Antibody swaps against a Variovorax LysR-family protein

The starting design is an antibody Fv set against a largely helical patch of a regulatory helix-turn-helix protein of the LysR family, from an unclassified Variovorax. All structures and binding effects here are predicted by computer, not measured in a laboratory.

The target, possibly one domain of the protein: MHQMNSMDMNLLAALDALLSTGSVSAAAERMHLSAPAMSHTLARIREALGDSVLVRAGRKLIPTPRAQAMREPLRRLMADALLLM

The starting design: VH: DVQLQESGPSLVKPSQTLSLTCSVTGDLVDEDLWSWIRKFPGNRLEYMGYVDDEGDTTYNPSLKSRISITRDTSKNQYYLDLNSVTTEDTATYYCANGAMEYWGQGTLVTVSA VL: DIVLTQSPATLSVTPGNSVSLSCRASQSVGSYLHWYQQKSHESPRLLIKYASERASGIPSRFRGRGRGTRFRLSINSVETEDFGMYFCQQDRSDPVTFGGGTKLEIK

Folding the sequences together gives this model.
Amino acid sequence: MHQMNSMDMNLLAALDALLSTGSVSAAAERMHLSAPAMSHTLARIREALGDSVLVRAGRKLIPTPRAQAMREPLRRLMADALLLM
Amino acid sequence: DVQLQESGPSLVKPSQTLSLTCSVTGDLVDEDLWSWIRKFPGNRLEYMGYVDDEGDTTYNPSLKSRISITRDTSKNQYYLDLNSVTTEDTATYYCANGAMEYWGQGTLVTVSA
Amino acid sequence: DIVLTQSPATLSVTPGNSVSLSCRASQSVGSYLHWYQQKSHESPRLLIKYASERASGIPSRFRGRGRGTRFRLSINSVETEDFGMYFCQQDRSDPVTFGGGTKLEIK
């Protein structure tokens, strides 16, 4: 695969919100975006990672194994970014 | 491979409820947001609303309380009900996923006495 | 509501020439601006997402640019299959809104 150049801080923040909430609509609310915009963002993240990221499990969406492994590194990245502000 | 197909009546009388079905294949209706959009004569597009991954809805304020969007996960379908229609609701109605990457073919609904 | 104003309303072009379509937002939408093509008797087709990313299967002659309130869609060397309507759409804020469209027609 060639370089994946579409992952930026806004996309990573959206991914963090999606993994933390397990809901497109809840992530959208947290990010102050419309839910359709967050759905679009999830599609972009799926394309960039080549991974479904969230899948249906009963009443909730849950992270894939790859997405689950990203949660702690991503949480640390977001925390460090906030400290720089 | 996601496919969407609208179905329902092509003619509705004023004051009645316009009811449409979107049948989805290649994706699960409870794993994405699912939208209704309409195109008026003269090529104006209006986003009507969506049902989200938790089954909750958000509607365009221009439609106020006339609109209802619901889903049936067992049939992998979602629905539009638009109450108290007038001739101004004559349009081609589309279903689409939340990213509006996949669209149905559209169905023309005429509101006429 | 965020109003999207597209200009021009109609573009007449000879195949082989290039065109640029404009979309202006009444307030910033960041990069949450997408472009659709709709040919006669067809459903809308996503061309550009996030202002500048081509959707899957979209030829490289389509290019999007812009951020904030000003956006452009360029079509280099227009082909006969490119004629039809072009709409911009924002989903930064509810309600999702579309521009009024630009009709691309053969000269």
């Amino acid at each position: 695969m060639h370089q994946m150049n579409s992952m930026d801080m806004n996309l990573l923040a959206a991914l963090d919100a999606l993994l933390s909430t397990g809901s497109v609509s809840a992530a959208a609310e947290r990010m102050h975006l419309s839910a359709p915009a967050m759905s679009h963002t999830l599609a972009r993240i799926r394309e960039a990672l080549g991974d479904s990221v969230l899948v249906r499990a009963g009443r909730k969406l849950i992270p894939t194994p790859r997405a689950q492994a990203m949660r702690e590194p991503l949480r640390r990245l977001m925390a460090d970014a906030l400290l720089l502000m | 491979d996601v496919q969407l197909q609208e179905s329902g009546p092509s003619l509705v009388k004023p004051s009645q409820t316009l009811s449409l079905t979107c049948s989805v294949t290649g994706d699960l209706v409870d794993e994405d947001l699912w939208s209704w959009i309409r195109k008026f004569p003269g090529n104006r597009l209006e986003y009507m609303g969506y049902v989200d991954d938790e089954g909750d809805t958000t509607y365009n304020p221009s439609l106020k309380s006339r609109i209802s969007i619901t889903r049936d996960t067992s049939k992998n379908q979602y629905y539009l009900d638009l109450n108290s229609v007038t001739t101004e609701d004559t349009a081609t109605y589309y279903c689409a996923n939340g990213a509006m990457e996949y669209w149905g073919q559209g169905t023309l609904v005429t509101v006429s006495a | 509501d965020i109003v999207l104003t597209q200009s021009p309303a109609t573009l007449s072009v000879t195949p082989g020439n290039s065109v640029s379509l404009s979309c202006r937002a009444s307030q910033s939408v960041g990069s949450y601006l997408h472009w659709y093509q709709q040919k006669s008797h067809e459903s809308p087709r996503l061309l550009i997402k996030y202002a500048s990313e081509r959707a899957s299967g979209i030829p490289s002659r389509f290019r999007g640019r812009g951020r904030g309130t000003r956006f452009r869609l360029s079509i280099n060397s227009v082909e006969t299959e490119d004629f039809g309507m072009y709409f911009c759409q924002q989903d930064r804020s509810d309600p999702v809104t579309f521009g009024g469209g630009t009709k691309l027609e053969i000269k």

Numbering runs sequentially along each chain. Antibody residues carry VH or VL, and all others are the target's. VH covers V24, S25, A35, P36, S39 and H40. VL lies along H32 to A37, reaches H40 and T41, and forms salt bridges with R44 and E47. Each mutant is compared with the parent sequence, the best design so far.

Q: VL R92, in CDR-L3, hydrogen-bonds to the H32 backbone and rests against L33. What does VL R92G do?

A: The modelled interaction gets much weaker, and the antibody cannot be placed reliably. Glycine removes the side chain and may also leave the loop too flexible.

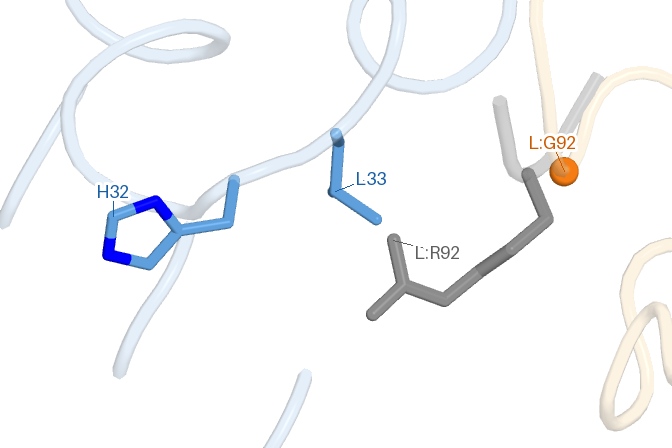
VL R92G near target H32 and L33, with the old side chain gray, the new one orange and the target's residues blue. These views use one predicted model apiece and draw its polar contacts as dashes; the text follows the consensus of the predictions, so the two can differ.

Q: VH A99, in CDR-H3, touches S39 and H40, and its backbone bonds to H40. How does VH A99L fare?

A: It ranks higher and joins the parent sequence. Leucine lies against H40 and A43, and the extra nonpolar coverage probably outweighs the lost backbone bond. The hydrogen bond to T41 passes from VL Y50 to VL Y32.

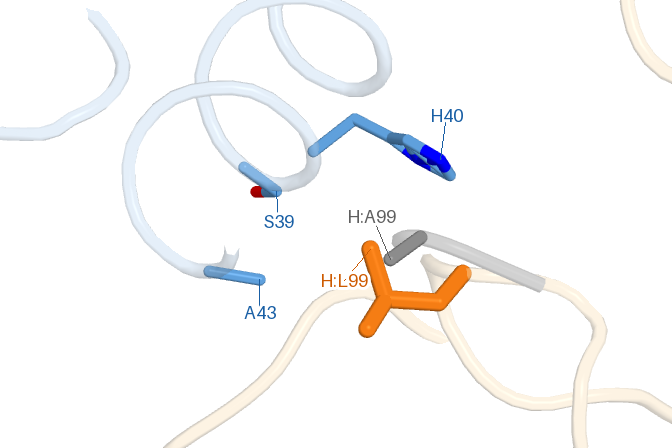
VH A99L with target S39, H40 and A43.

Q: VL R92 now also has a backbone-to-backbone bond with S34, besides its H32 and L33 contacts. What about VL R92M?

A: The swap is predicted to be harmless, but brings no gain and is not kept. Methionine retains only the S34 bond, so arginine's charge and its bond to H32 seem dispensable.

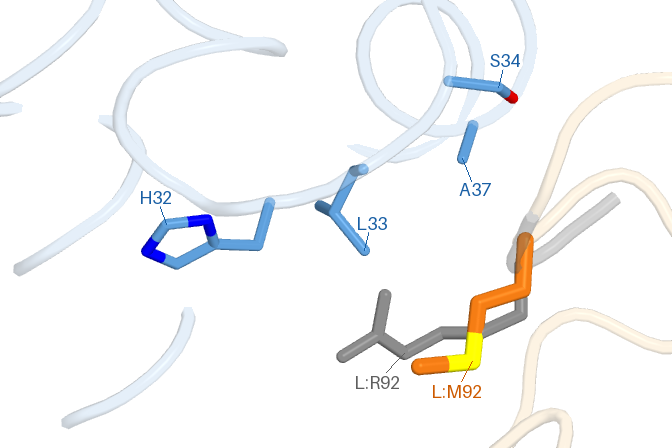
VL R92M with target H32, L33, S34 and A37.

Q: VL D94, in CDR-L3, only grazes S34 and P36. What follows from VL D94E?

A: It comes out behind in the prediction. Glutamate settles against S34, while VH L99 loses A43. The longer side chain may nudge the antibody out of position.

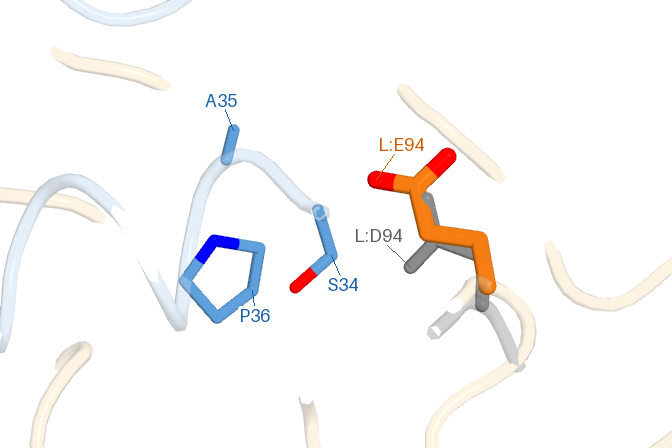
VL D94E with target S34, A35 and P36.

Q: VH L33, in CDR-H1, covers A35 and P36. Where does VH L33T rank?

A: It ranks lower. Threonine keeps P36 and hydrogen-bonds to S39 but lets go of A35. These nonpolar target residues probably suit leucine's longer hydrocarbon side chain.

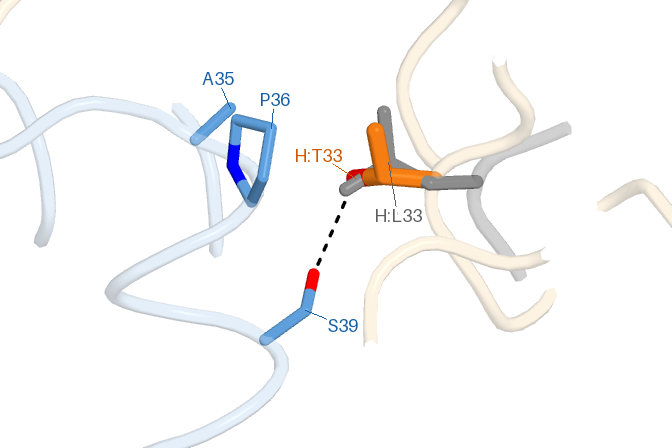
VH L33T with target A35, P36 and S39.

Q: VL R92 contacts H32, L33 and S34. What is the effect of VL R92W?

A: The predicted effect is negative. Tryptophan keeps L33 and the S34 bond but loses H32. Methionine lost H32 at no cost, so the rigid, bulky ring is the likelier problem.

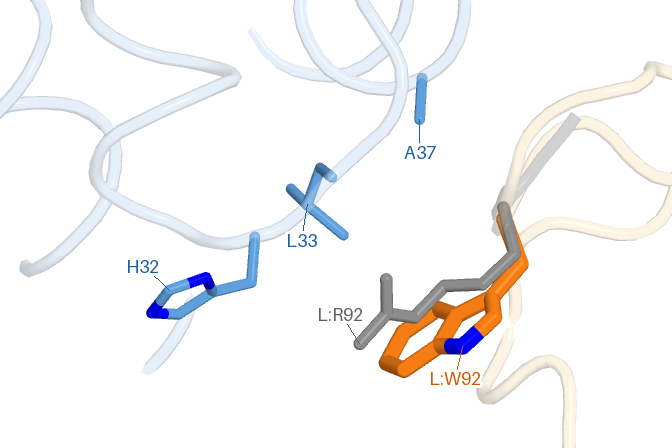
VL R92W with target H32, L33 and A37.

Q: VH Y50, in CDR-H2, lies against A35 and P36. What happens with VH Y50D?

A: The mutant falls far behind in the prediction, with no dependable binding arrangement. Replacing a broad ring with a short, charged group probably strips a nonpolar patch of its cover.

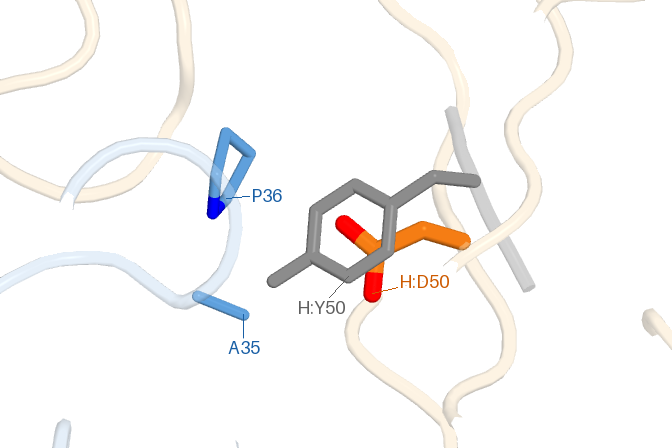
VH Y50D with target A35 and P36.

Q: VL Y32, in CDR-L1, touches L33 and A37 and hydrogen-bonds to T41. How does VL Y32I compare?

A: The modelled interaction gets weaker. Isoleucine reaches only A37, and VL Y32's neighbour across the interface patch, VL D91, loses its own A37 contact. A branched side chain apparently cannot span the surface that the ring covers.

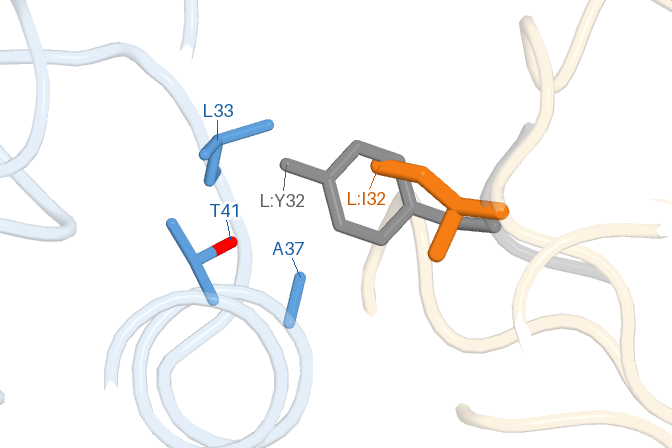
VL Y32I with target L33, A37 and T41.

Q: VL P95, in CDR-L3, has no lasting contact with the target. What does VL P95Y do?

A: It is predicted to be harmful. Tyrosine finds no steady contact either, yet VL R92 loses its S34 bond, VL D91 loses A37, and VH D53 trades its R56 salt bridge for a backbone bond. Proline probably holds the loop in shape.

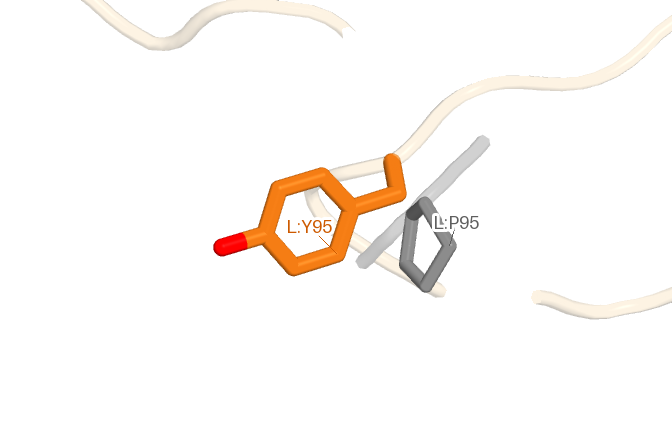
VL P95Y, with no target residue close enough to be drawn.

Q: VL E53, in CDR-L2, forms a salt bridge with R44 but sits near the like-charged E47. What comes of VL E53R?

A: The ranking is about level, and the parent sequence stays. Arginine pairs with E47 and sits near R44. Either charge meets one attraction and one repulsion, which plausibly explains the tie.

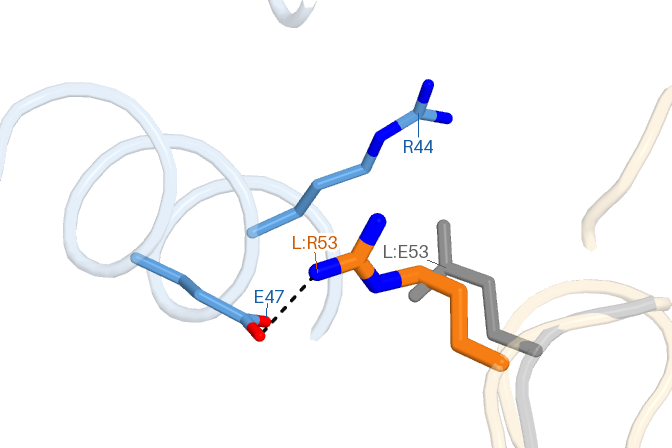
VL E53R with target R44 and E47.

Q: VH L99 rests on H40 and A43. How does VH L99E do?

A: The predicted effect is negative. Glutamate touches H40 and restores the backbone bond to it, but loses A43. Like alanine, it seems to lack leucine's nonpolar reach along this helix.

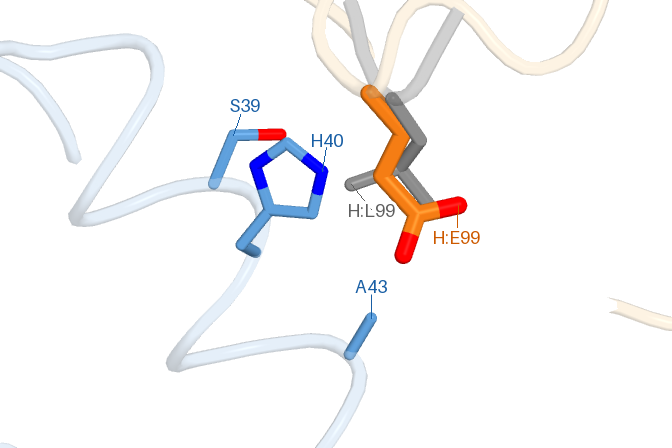
VH L99E with target S39, H40 and A43.

Q: VL D94 brushes S34 and P36. What about VL D94R?

A: It ranks far lower. Arginine lies against S34, which hardly explains so large a drop. Since glutamate also fell behind, length may be a problem, perhaps compounded here by the reversed charge.

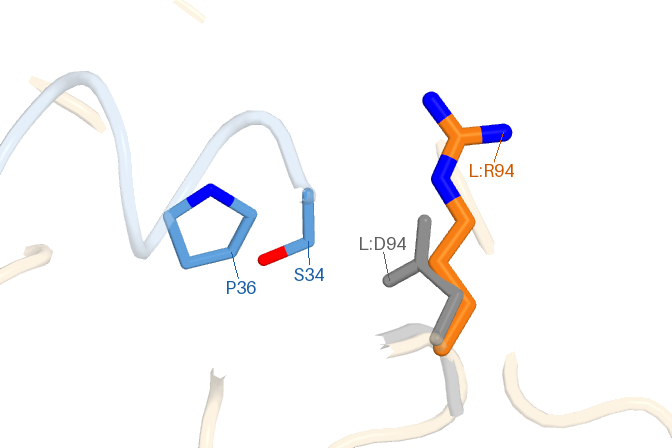
VL D94R with target S34 and P36.

Q: VL Y32 sets its ring against L33 and A37 and bonds to T41. What is the result of VL Y32F?

A: It comes out ahead in the prediction and is carried forward. Phenylalanine keeps both packing contacts without the T41 bond. Together with isoleucine, this suggests that the ring is what matters, though the contacts do not show why losing the hydroxyl helps.

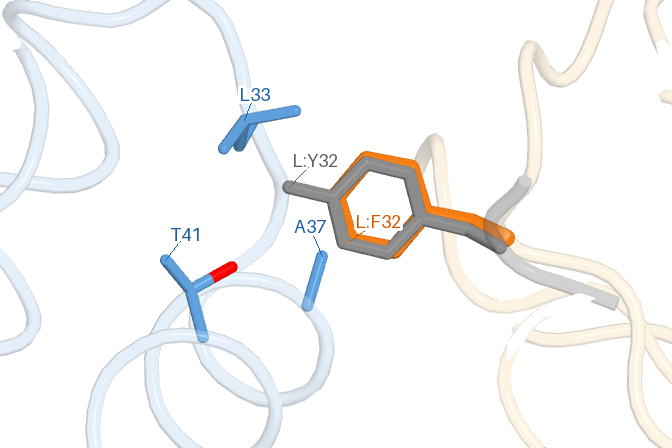
VL Y32F with target L33, A37 and T41.

Q: VH D53, in CDR-H2, forms a salt bridge with R56. What does VH D53Q change?

A: The modelled interaction is essentially unchanged, and the swap is not adopted. Glutamine gives up the bridge and leans on V24. The new contact may compensate, or the bridge may contribute little.

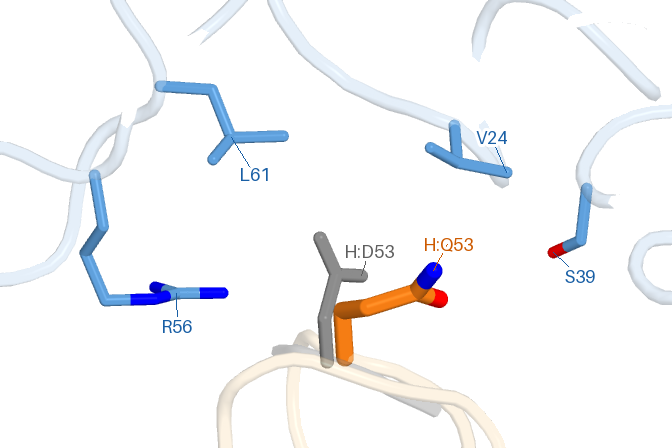
VH D53Q with target V24, S39, R56 and L61.

Q: VH G98, in CDR-H3, makes only faint contact with H40. How does VH G98R fare?

A: It is predicted to be very harmful. Arginine presses on S39 and brings its positive charge near R46, while VH D30 loses a backbone bond to R56. Crowding and repulsion are both plausible causes.

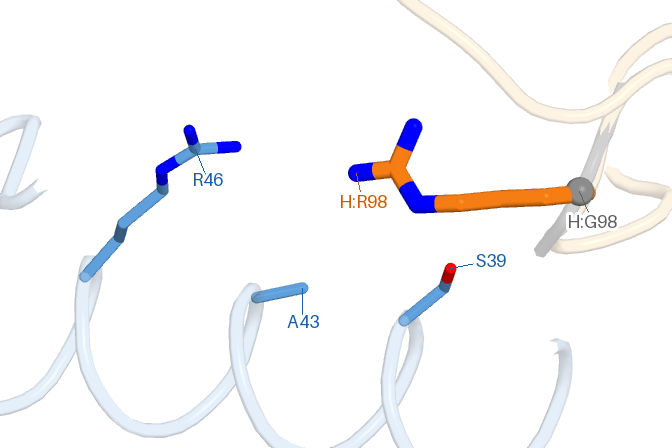
VH G98R with target S39, A43 and R46.

Q: VL D91, in CDR-L3, touches P36 and A37, and its backbone bonds to S34. Where does VL D91Y land?

A: The modelled interaction gets stronger, and the swap enters the parent sequence. Tyrosine keeps those contacts and both packs against and hydrogen-bonds to H40. That reach probably outweighs two losses, the VL H34 contact with H40 and the VL R92 bond to H32.

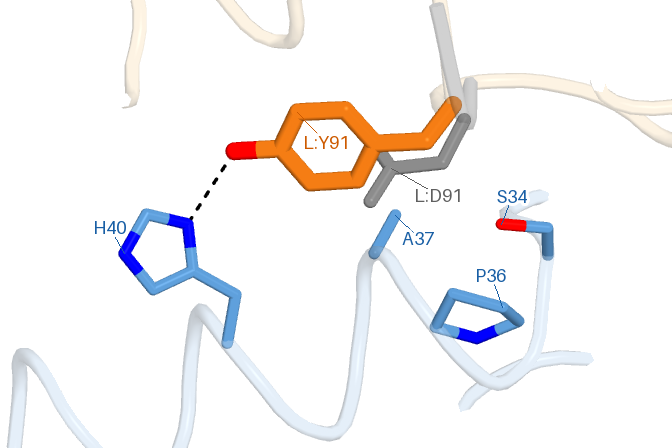
VL D91Y with target S34, P36, A37 and H40.

Q: VH L33 still covers A35 and P36. What does VH L33P do?

A: It ranks lower. Proline keeps both and adds S39, and nearby VH residues gain contacts, although VH D53 loses its salt bridge to R56. The contacts give no clear explanation, but proline may distort CDR-H1.

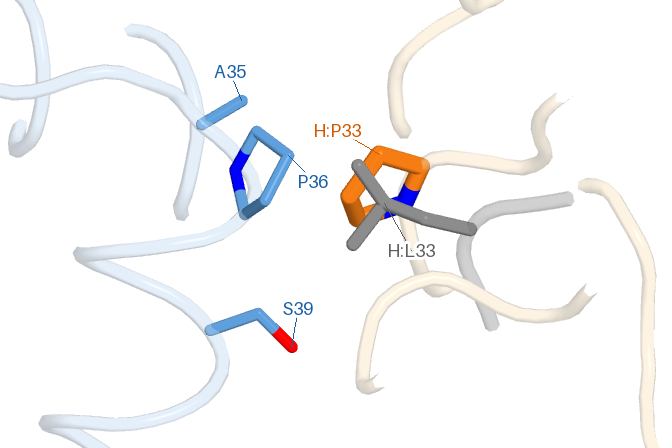
VH L33P with target A35, P36 and S39.

The best design overall combines VH A99L with VL Y32F/D91Y. It ranks far above the start in the prediction, with moderate confidence in the modelled interface.

Its sequence: VH: DVQLQESGPSLVKPSQTLSLTCSVTGDLVDEDLWSWIRKFPGNRLEYMGYVDDEGDTTYNPSLKSRISITRDTSKNQYYLDLNSVTTEDTATYYCANGLMEYWGQGTLVTVSA VL: DIVLTQSPATLSVTPGNSVSLSCRASQSVGSFLHWYQQKSHESPRLLIKYASERASGIPSRFRGRGRGTRFRLSINSVETEDFGMYFCQQYRSDPVTFGGGTKLEIK

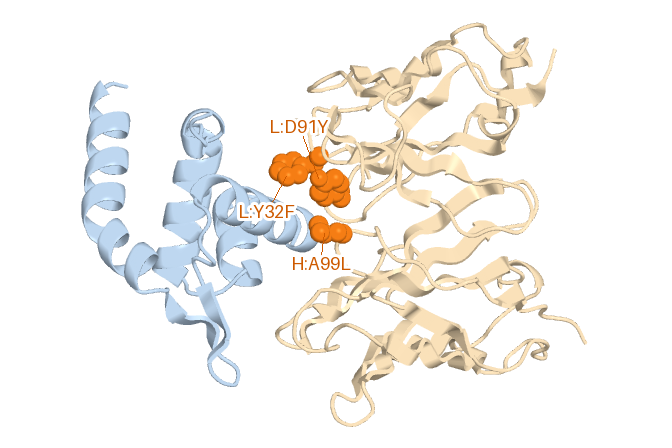
The whole final complex, with the target pale blue, the binder pale orange and the side chains that differ from the start as orange spheres.

The predictions favor covering the target from L33 to H40 with rings and nonpolar side chains. That means leucine at VH 33 and tyrosine at VH 50 over A35 and P36, phenylalanine at VL 32 over L33 and A37, leucine at VH 99 against H40, and tyrosine at VL 91 reaching from P36 to H40. Around this core, VL Y50 touches H40 and R44, and VH E54 bonds to S23 and S25, though neither was varied.

The salt bridges from VL 53 and VH 53 appear replaceable, and VL 92 accepts a long, flexible arginine or methionine. The predictions favor keeping VH G98, VL D94 and VL P95. They disfavor acidic side chains at VH 50 and VH 99, threonine or proline at VH 33, isoleucine at VL 32, glycine or tryptophan at VL 92, and especially arginine at VH 98 or VL 94.